# Antibody Fv mutations against a DUF211 domain-containing protein

An arginine on a helix, with heavy-chain residues gathered around it, stood out at the site chosen on this DUF211 domain-containing protein from the TACK group. The binder was an antibody Fv.

Target sequence: MAQRSNNNAKVKYLVLDVLKPHRPSIVDLTRELVIRLPGVTKISTSIVEIDQDTESIKMEIYGNDVKVEEIKRILREYGASLHSIDAVTIEEEWS

Starting Fv: VH: QVQLKQSGAELMKPGASVKISCKATGYTFASDVMEWVKQRPGHGLEWIGEIAMAKSVANYNEKFKGKATLTADTSSNTAYMQLSSLTSEDSAVYYCARKSVPDDPNENGKFFGFWGQGTSVTVSS VL: DIQLTQSPASLSASVGETVTITCRASGNVDFYLAWYQQKQGKSPQLLVYNAKNLADGVPSRFSGSGSGTQYSLKINSLQPEDFGNYYCQHYYQPPYTFGGGTKLELK

Predicted structure:
Amino acid sequence: MAQRSNNNAKVKYLVLDVLKPHRPSIVDLTRELVIRLPGVTKISTSIVEIDQDTESIKMEIYGNDVKVEEIKRILREYGASLHSIDAVTIEEEWS
Amino acid sequence: QVQLKQSGAELMKPGASVKISCKATGYTFASDVMEWVKQRPGHGLEWIGEIAMAKSVANYNEKFKGKATLTADTSSNTAYMQLSSLTSEDSAVYYCARKSVPDDPNENGKFFGFWGQGTSVTVSS
Amino acid sequence: DIQLTQSPASLSASVGETVTITCRASGNVDFYLAWYQQKQGKSPQLLVYNAKNLADGVPSRFSGSGSGTQYSLKINSLQPEDFGNYYCQHYYQPPYTFGGGTKLELK
């Protein structure tokens, strides 16, 4: 029997639609997220659309117990915003 | 609210090492970055470097590589700076600082909004 | 590296006067510039961020302006508590550098 569903249900994978200013680059933003998020092991980022003032990007985030609210907070520090969560993988673990 | 409390003043001999602590409260420490600044009398303020605390990833001003080592302990919400091979040039007040962002979501930029009280290091001659 | 040249290095003024301190960057900092006040024996305190926005609790007699490589801090109608040291700082890209400071003294 699971102890509590929240403690055993862990976010392992996310696909995010993110809107960002042209600076920082997708390289710099991706690096910052990887080094600052303890549960994240890999992020793959691609540009979907480039407009005059902004870029729409797709971020595929891999990890164990990934914290969406922390991702949103860090994105805002760089002038970026989470537009939508397009996919999620959650796994429940038994002890 | 955000508070940064630094360890007390240090009187050190040349050649020694000293470790300064900065304990943070009032925000999510583990996913944040801590800044370190040196102030010598008459020499203004110098950025030493910063540390992303979650994985202890530091970025140094080239001037301070080999002199300063930045570490963090997320279980105690404390960042550390170690200064090695002390000389009189290291006598200064050292600050930890945290960046802030504007409240307005249409603005960006990360400025040093919160500062520790400073730690005086004096290296005897 | 972007260097900040602050002028004047020192300034004497009387209560009620208006003063302006300038900060010139060796490269574009794109409004990512802050101004700090430091009283003797205290840590720096934020006055202005993003070139022109007043930090919470800062009196409206302080104002920041500028763009690109040229920035200014203006203090209207100086009060006794305004004397001290002032520093500009950029946060455009590492290394984050500070101006050399301006000591504002009572005449």

All structures and outcomes here were computed predictions, and none came from a laboratory measurement. Numbering is sequential along each chain and follows no antibody scheme.

That arginine was the target's Arg36, met at the start by heavy-chain Ser31, Val33 and Ala54. Heavy-chain CDR-H2 lay over the target's Ile35 and Pro38, CDR-H3 reached the target's Arg76, Glu77 and Tyr78, and light-chain Tyr92 met the target's Arg23. Each candidate was made from the best design so far, the incumbent, and compared with it.

## 1. Heavy-chain P102Y/N108D

Were the binder to take on heavy-chain P102Y/N108D, both in CDR-H3, the predicted result would be a loss of binding. Pro102 had made a backbone hydrogen bond to the target's Arg76, whereas Tyr102 found no lasting contact. Asn108 had grazed the target's Pro21, Tyr78 and Gly79; Asp108 grazed only Glu77. Heavy-chain Val101 and Lys110 also stopped packing against that glutamate. Either the loss of proline's rigidity or the new acid may have unsettled the loop. The starting design remained the incumbent.

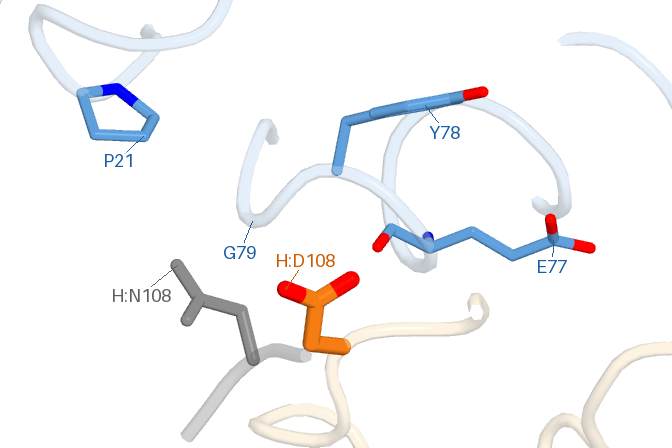
Heavy-chain N108D near the target's Pro21, Glu77, Tyr78 and Gly79, with the old side chain gray, the new one orange and target residues blue. Only one of the repeated predictions is pictured each time, with dashes for its possible hydrogen bonds; the text counts only contacts that most of the models share.

## 2. Heavy-chain V57D/K110L

The heavy-chain V57D/K110L variant looked like a far worse binder than the incumbent in prediction. Val57 in CDR-H2 had rested against the target's Ile35, and Lys110 in CDR-H3 had formed a salt bridge with the target's Glu77. The candidate could not be placed reliably and was dropped. Aspartate is a poor partner for isoleucine, but either mutation could have been responsible.

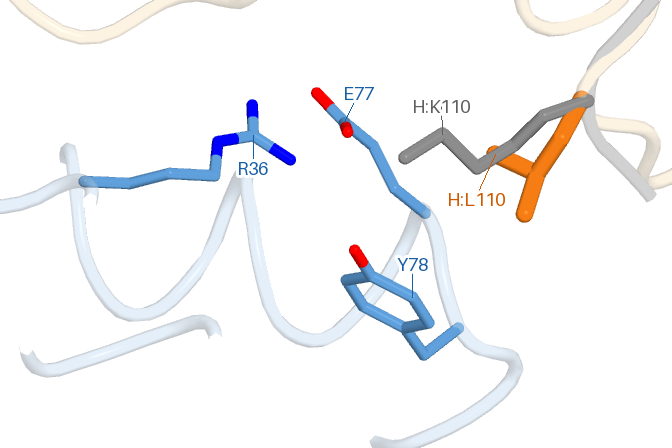
Heavy-chain K110L, overlaid on the incumbent's pose, with the target's Arg36, Glu77 and Tyr78.

## 3. Heavy-chain S31D and light-chain Y32E

The short version for heavy-chain S31D with light-chain Y32E: much weaker predicted binding. Ser31 in CDR-H1 had hydrogen-bonded to the target's Glu70 and Arg73, and through its backbone to Arg36. Tyr32 in CDR-L1 had only brushed the target's Arg23. No dependable pose emerged, and neither mutation was kept. An acid beside the target's Glu70 was a plausible, though unisolated, cause.

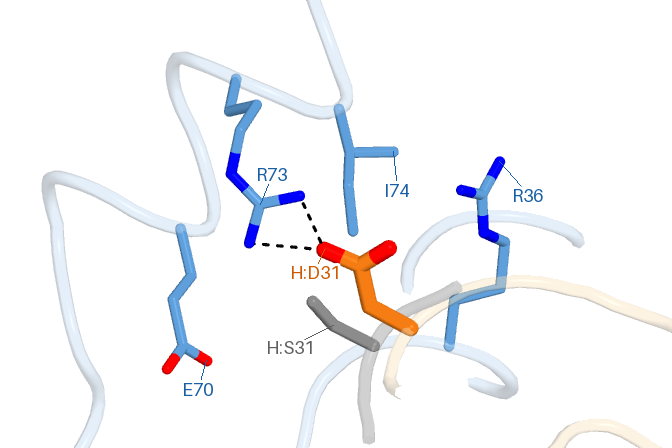
Heavy-chain S31D with the target's Arg36, Glu70, Arg73 and Ile74.

## 4. Heavy-chain K110G

Were the binder to take on heavy-chain K110G, the predicted result would be an improvement in binding. Lys110 had packed against the target's Glu77 and Tyr78 and paired with the glutamate, but its charge also sat near the target's Arg36. Glycine merely skimmed Glu77.

CDR-H1 settled differently: heavy-chain Phe29 met the target's Arg73, Ala30 met the target's Pro38, and Ser31 exchanged its bond to Arg73 for a backbone bond to the target's Glu70. Relief of repulsion or local crowding may have outweighed the lost salt bridge. This became the incumbent.

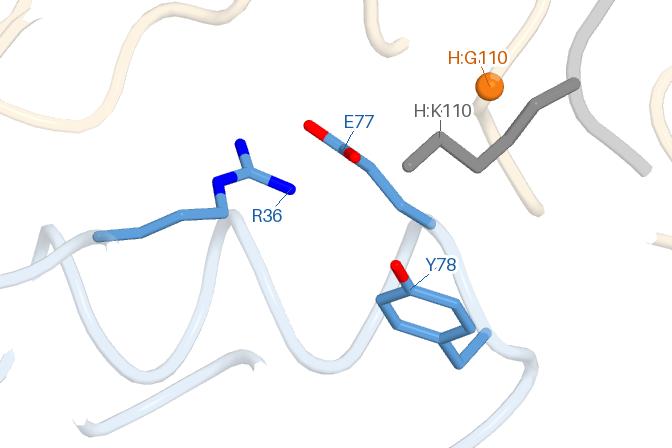
Heavy-chain K110G with the target's Arg36, Glu77 and Tyr78.

## 5. Heavy-chain K99R/N108P

The heavy-chain K99R/N108P variant looked, as modelled, like neither a better nor a worse binder than the incumbent. In CDR-H3, Lys99 had lain against the target's Glu77. Arg99 formed a salt bridge with it and a hydrogen bond to the target's Tyr78, but brought positive charge near Arg36. Pro108, like asparagine, only grazed the target's Arg76 and Gly79. Bonds to those two residues from heavy-chain Pro105 and light-chain Tyr32, respectively, disappeared, so gains and losses may have cancelled. The incumbent stayed.

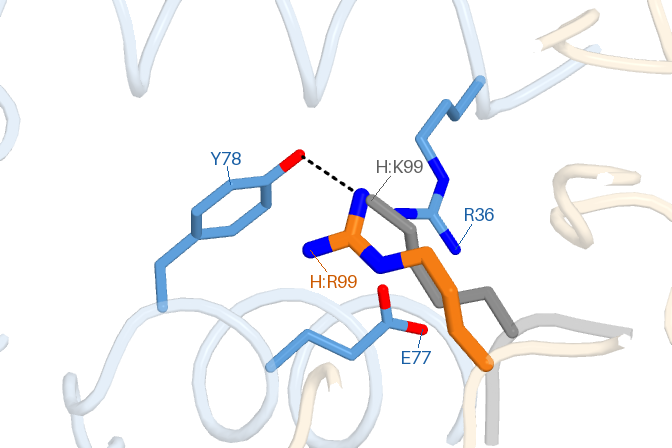
Heavy-chain K99R with the target's Arg36, Glu77 and Tyr78.

## 6. Heavy-chain A54P and light-chain Y92Q

The short version for heavy-chain A54P with light-chain Y92Q: likely far worse binding. Ala54 in CDR-H2 had touched the target's Pro38, while Tyr92 in CDR-L3 had both packed against and hydrogen-bonded to the target's Arg23. The candidate had no trustworthy pose and was discarded. Proline might have distorted CDR-H2, but its effect could not be separated from the loss of the tyrosine.

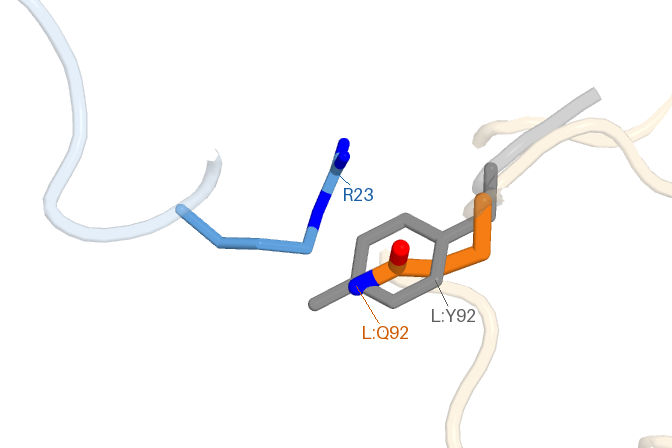
Light-chain Y92Q, overlaid on the incumbent's pose, with the target's Arg23.

## 7. Heavy-chain G110M

Were the binder to take on heavy-chain G110M, the predicted result would be a large loss of binding. Glycine had been in faint contact with the target's Glu77, while methionine held no stable contact and the pose shifted. The CDR-H1 contacts gained in candidate 4 vanished. With its neighbors as they then stood, the position apparently could not accommodate this long side chain. Gly110 was retained.

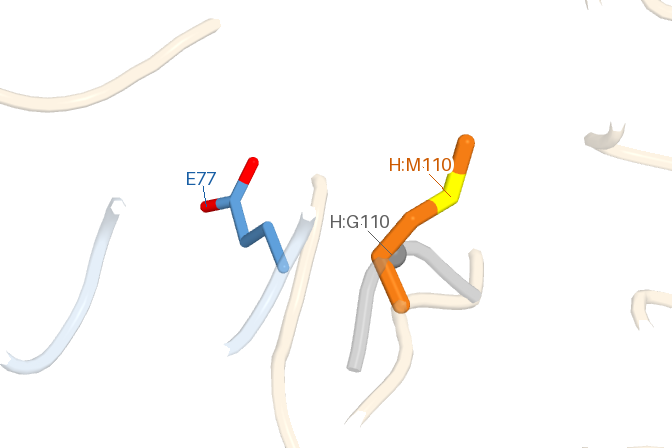
Heavy-chain G110M with the target's Glu77.

## 8. Heavy-chain S31F

The heavy-chain S31F variant looked like a much worse binder than the incumbent in prediction. Ser31 had bonded to the target's Glu70 through both side chain and backbone, and packed against Glu70 and Ile74. Phenylalanine kept the backbone bond to the target's Arg36 and spread across Leu37, Pro38, Lys67 and Glu70, but made no hydrogen bond to Glu70. Heavy-chain Phe29 and Ala30 also lost packing. The ring's wider reach seemed a poor exchange for a small, well-placed hydroxyl, and serine stayed.

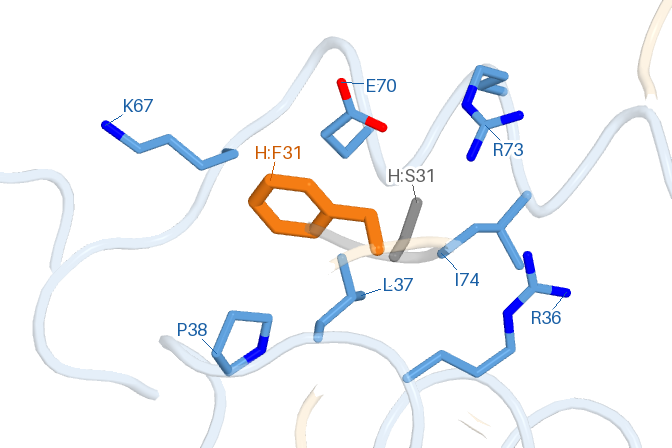
Heavy-chain S31F with the target's Arg36, Leu37, Pro38, Lys67, Glu70, Arg73 and Ile74.

## 9. Heavy-chain S56G and light-chain Y32W

The short version for heavy-chain S56G with light-chain Y32W: better predicted binding. Neither serine nor glycine at position 56 in CDR-H2 engaged the target consistently. Light-chain Tyr32 had hydrogen-bonded to the backbone of the target's Gly79, whereas tryptophan lay across Glu77, Tyr78 and Gly79. Its broad ring may have suited the end of this helix, although the paired mutations left the credit open. Both entered the incumbent.

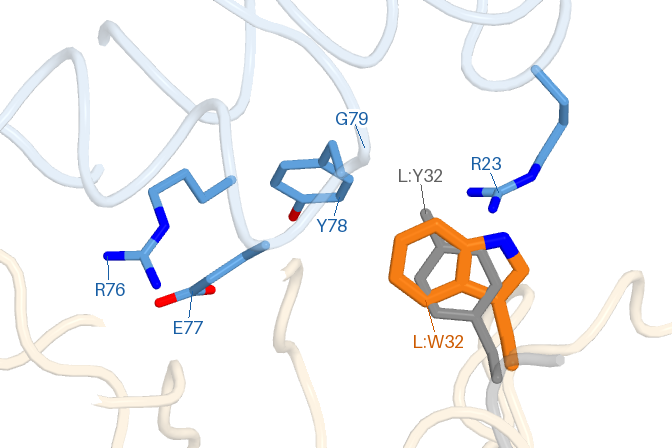
Light-chain Y32W with the target's Arg23, Arg76, Glu77, Tyr78 and Gly79.

## 10. Heavy-chain R98L/G110E

Were the binder to take on heavy-chain R98L/G110E, the expected result would be a severe loss of binding. Arg98, at the base of CDR-H3, had sat near the like-charged Arg73 of the target, and Gly110 had skimmed the target's Glu77. No reliable pose was found. Glu110 could have repelled Glu77, or Arg98 could have been supporting its own loop. Both mutations were dropped.

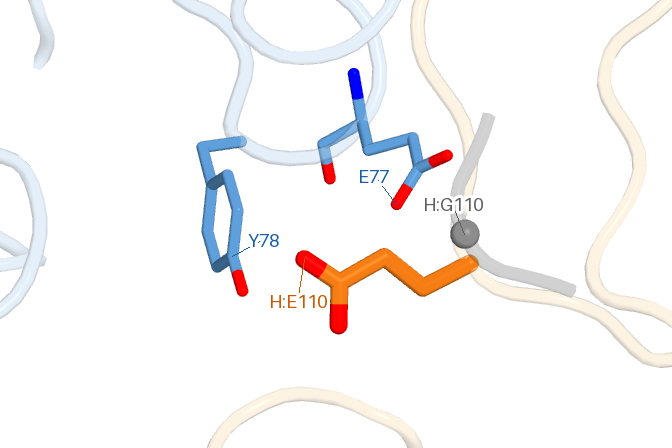
Heavy-chain G110E, overlaid on the incumbent's pose, with the target's Glu77 and Tyr78.

## 11. Heavy-chain T28I

The heavy-chain T28I variant looked about level with the incumbent in predicted binding. Neither threonine nor isoleucine at this CDR-H1 position made a persistent target contact, which probably explained the indifference. Heavy-chain Arg98 no longer sat close to the target's Arg73, with no evident benefit. Thr28 stayed.

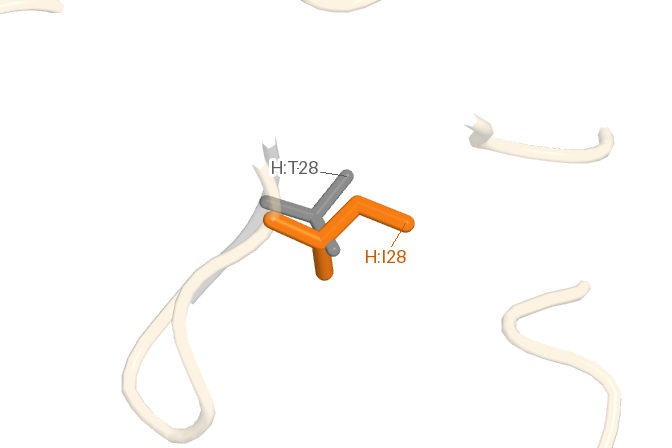
Heavy-chain T28I, with no target residue near enough to be drawn.

## 12. Heavy-chain S31W

The short version for heavy-chain S31W: likely worse binding. Tryptophan preserved serine's backbone bond to the target's Arg36 and its packing against Arg36, Glu70 and Ile74, and also reached Arg73. However, the hydrogen bonds to Glu70 were lost, as was the packing of heavy-chain Phe29 against that residue. As with phenylalanine, extra surface apparently could not replace those bonds. The mutation was not kept.

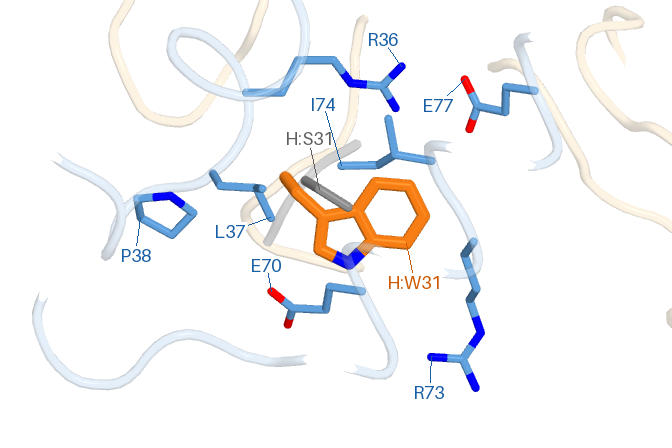
Heavy-chain S31W with the target's Arg36, Leu37, Pro38, Glu70, Arg73, Ile74 and Glu77.

## 13. Heavy-chain V33I/D104G

Were the binder to take on heavy-chain V33I/D104G, the predicted result would be a steep loss of binding. Ile33 in CDR-H1 leaned on the target's Arg36 as valine had. In CDR-H3, Gly104 lost aspartate's backbone bond to the target's Arg76, and heavy-chain Pro102 and Glu107 lost theirs too. A new salt bridge from heavy-chain Asp32 to the target's Arg73 did not compensate. Glycine may have loosened the loop, though it was not tested alone. The incumbent stood.

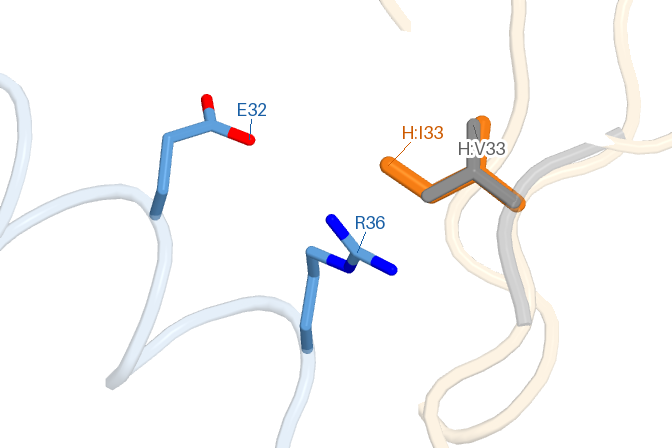
Heavy-chain V33I with the target's Glu32 and Arg36.

## 14. Light-chain W32Y

The light-chain W32Y variant looked, as modelled, like a worse binder than the incumbent. Tyrosine recovered its hydrogen bond to the backbone of the target's Gly79 but gave up tryptophan's packing across Glu77, Tyr78 and Gly79. Heavy-chain Pro105 regained a bond to the target's Arg76, while Asn108 lost its packing against Gly79. Because heavy-chain Gly56 remained, this reversion isolated the tryptophan's benefit and suggested that broad coverage mattered more here than the hydrogen bond. Trp32 stayed.

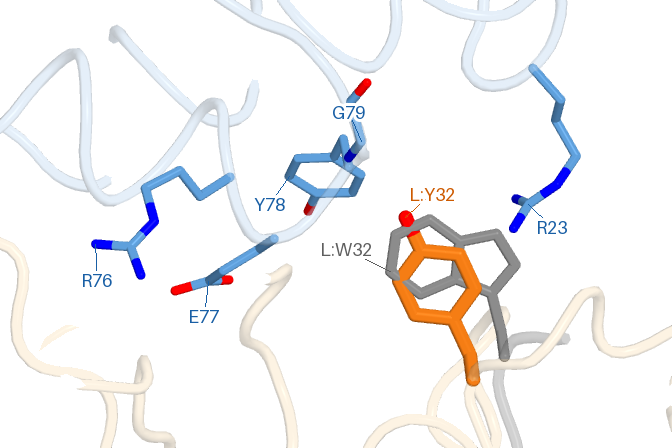
Light-chain W32Y with the target's Arg23, Arg76, Glu77, Tyr78 and Gly79.

## 15. Heavy-chain G110M and light-chain Y91L

The short version for heavy-chain G110M with light-chain Y91L: likely better binding. Met110 packed against the target's Glu77, which glycine had only skimmed. Heavy-chain Asn108 gained packing against the target's Arg76 and a hydrogen bond to the backbone of Gly79. Neither tyrosine nor leucine at position 91 in CDR-L3 held a target contact.

The same methionine had fared very poorly in candidate 7. The smaller Leu91 may have made room for it, but heavy-chain Gly56 and light-chain Trp32 had also arrived since then, so the cause was not isolated. Both mutations joined the incumbent.

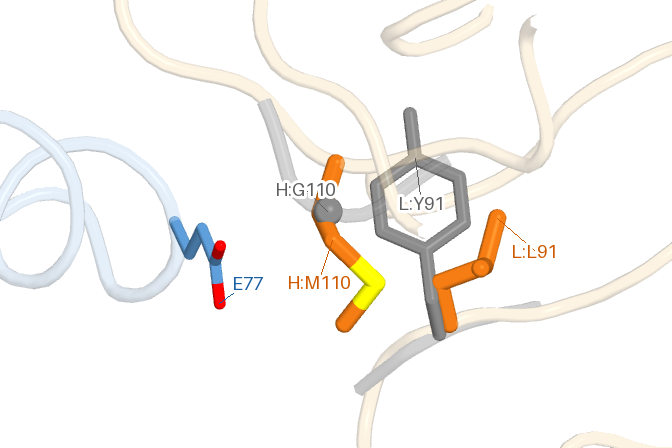
Heavy-chain G110M and light-chain Y91L with the target's Glu77.

## 16. Light-chain Y92A/Q93W

Were the binder to take on light-chain Y92A/Q93W, the predicted result would be essentially no change in binding. Ala92 lost tyrosine's packing and backbone bond to the target's Arg23. Next door in CDR-L3, Trp93 packed against that arginine, which glutamine had only brushed. One aromatic ring may have stood in for the other, and the incumbent was retained.

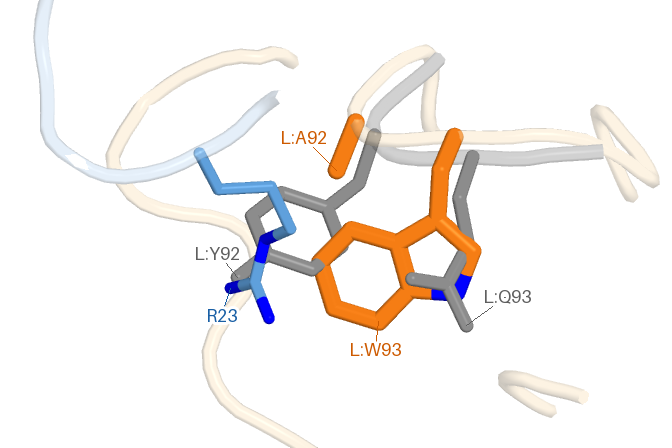
Light-chain Y92A/Q93W with the target's Arg23.

## 17. Heavy-chain N108P

The heavy-chain N108P variant looked like neither a better nor a worse binder than the incumbent in prediction. Asn108 had packed against the target's Arg76 and Gly79 and bonded to the Gly79 backbone, while proline only grazed both residues. The contacts did not explain why this cost so little. Asn108 stayed.

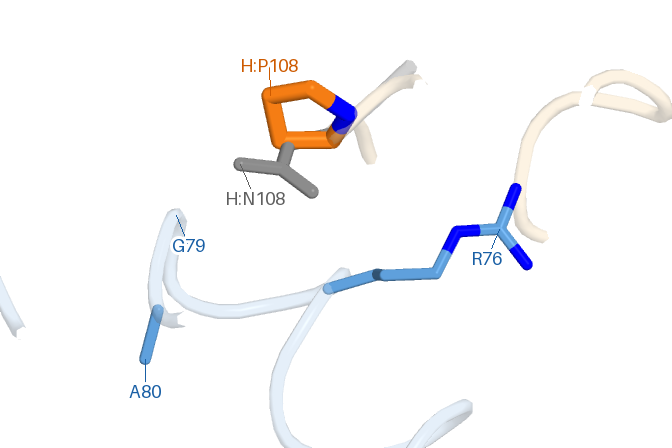
Heavy-chain N108P with the target's Arg76, Gly79 and Ala80.

## What the predictions favored

The best design was candidate 15, which differed from the start by heavy-chain S56G/K110M and light-chain Y32W/Y91L. It had a confidently modelled interface and was predicted to bind far better than the starting Fv.

Final Fv: VH: QVQLKQSGAELMKPGASVKISCKATGYTFASDVMEWVKQRPGHGLEWIGEIAMAKGVANYNEKFKGKATLTADTSSNTAYMQLSSLTSEDSAVYYCARKSVPDDPNENGMFFGFWGQGTSVTVSS VL: DIQLTQSPASLSASVGETVTITCRASGNVDFWLAWYQQKQGKSPQLLVYNAKNLADGVPSRFSGSGSGTQYSLKINSLQPEDFGNYYCQHLYQPPYTFGGGTKLELK

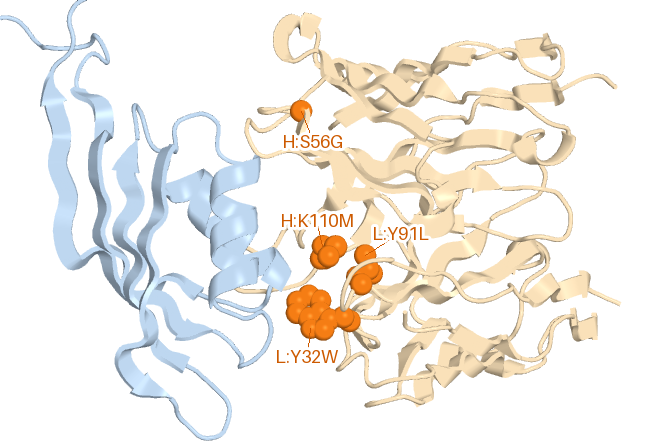
The final complex, with the target pale blue, the binder pale orange and side chains that differ from the start shown as orange spheres.

Between the target's Arg36 and Glu70, the predictions favored a small hydrogen-bonding serine at heavy-chain position 31. Across the target's Glu77, Tyr78 and Gly79, they favored tryptophan over tyrosine at light-chain position 32. Heavy-chain position 110 did best uncharged, as glycine or, in suitable surroundings, methionine.

The target's Arg76 was held largely by the CDR-H3 backbone, at heavy-chain Pro102, Asp104, Pro105, Glu107 and Gly109, so loop shape probably mattered there. Small nonpolar heavy-chain residues, Val33, Ala52, Ala54 and Val57, covered the target's Ile35, Arg36 and Pro38. Heavy-chain Lys55, never varied, bonded to the backbone of the target's Val34, Leu37 and Val40. An aromatic ring at light-chain position 92 or 93 appeared to serve the target's Arg23.

The predictions argued against aromatic bulk at heavy-chain position 31 and against enlarging position 110 without regard to its neighbors. On the weaker evidence of paired mutations, they also discouraged new acids facing the target's Ile35, Glu70 or Glu77, and changes that disturbed the CDR-H3 backbone around the target's Arg76.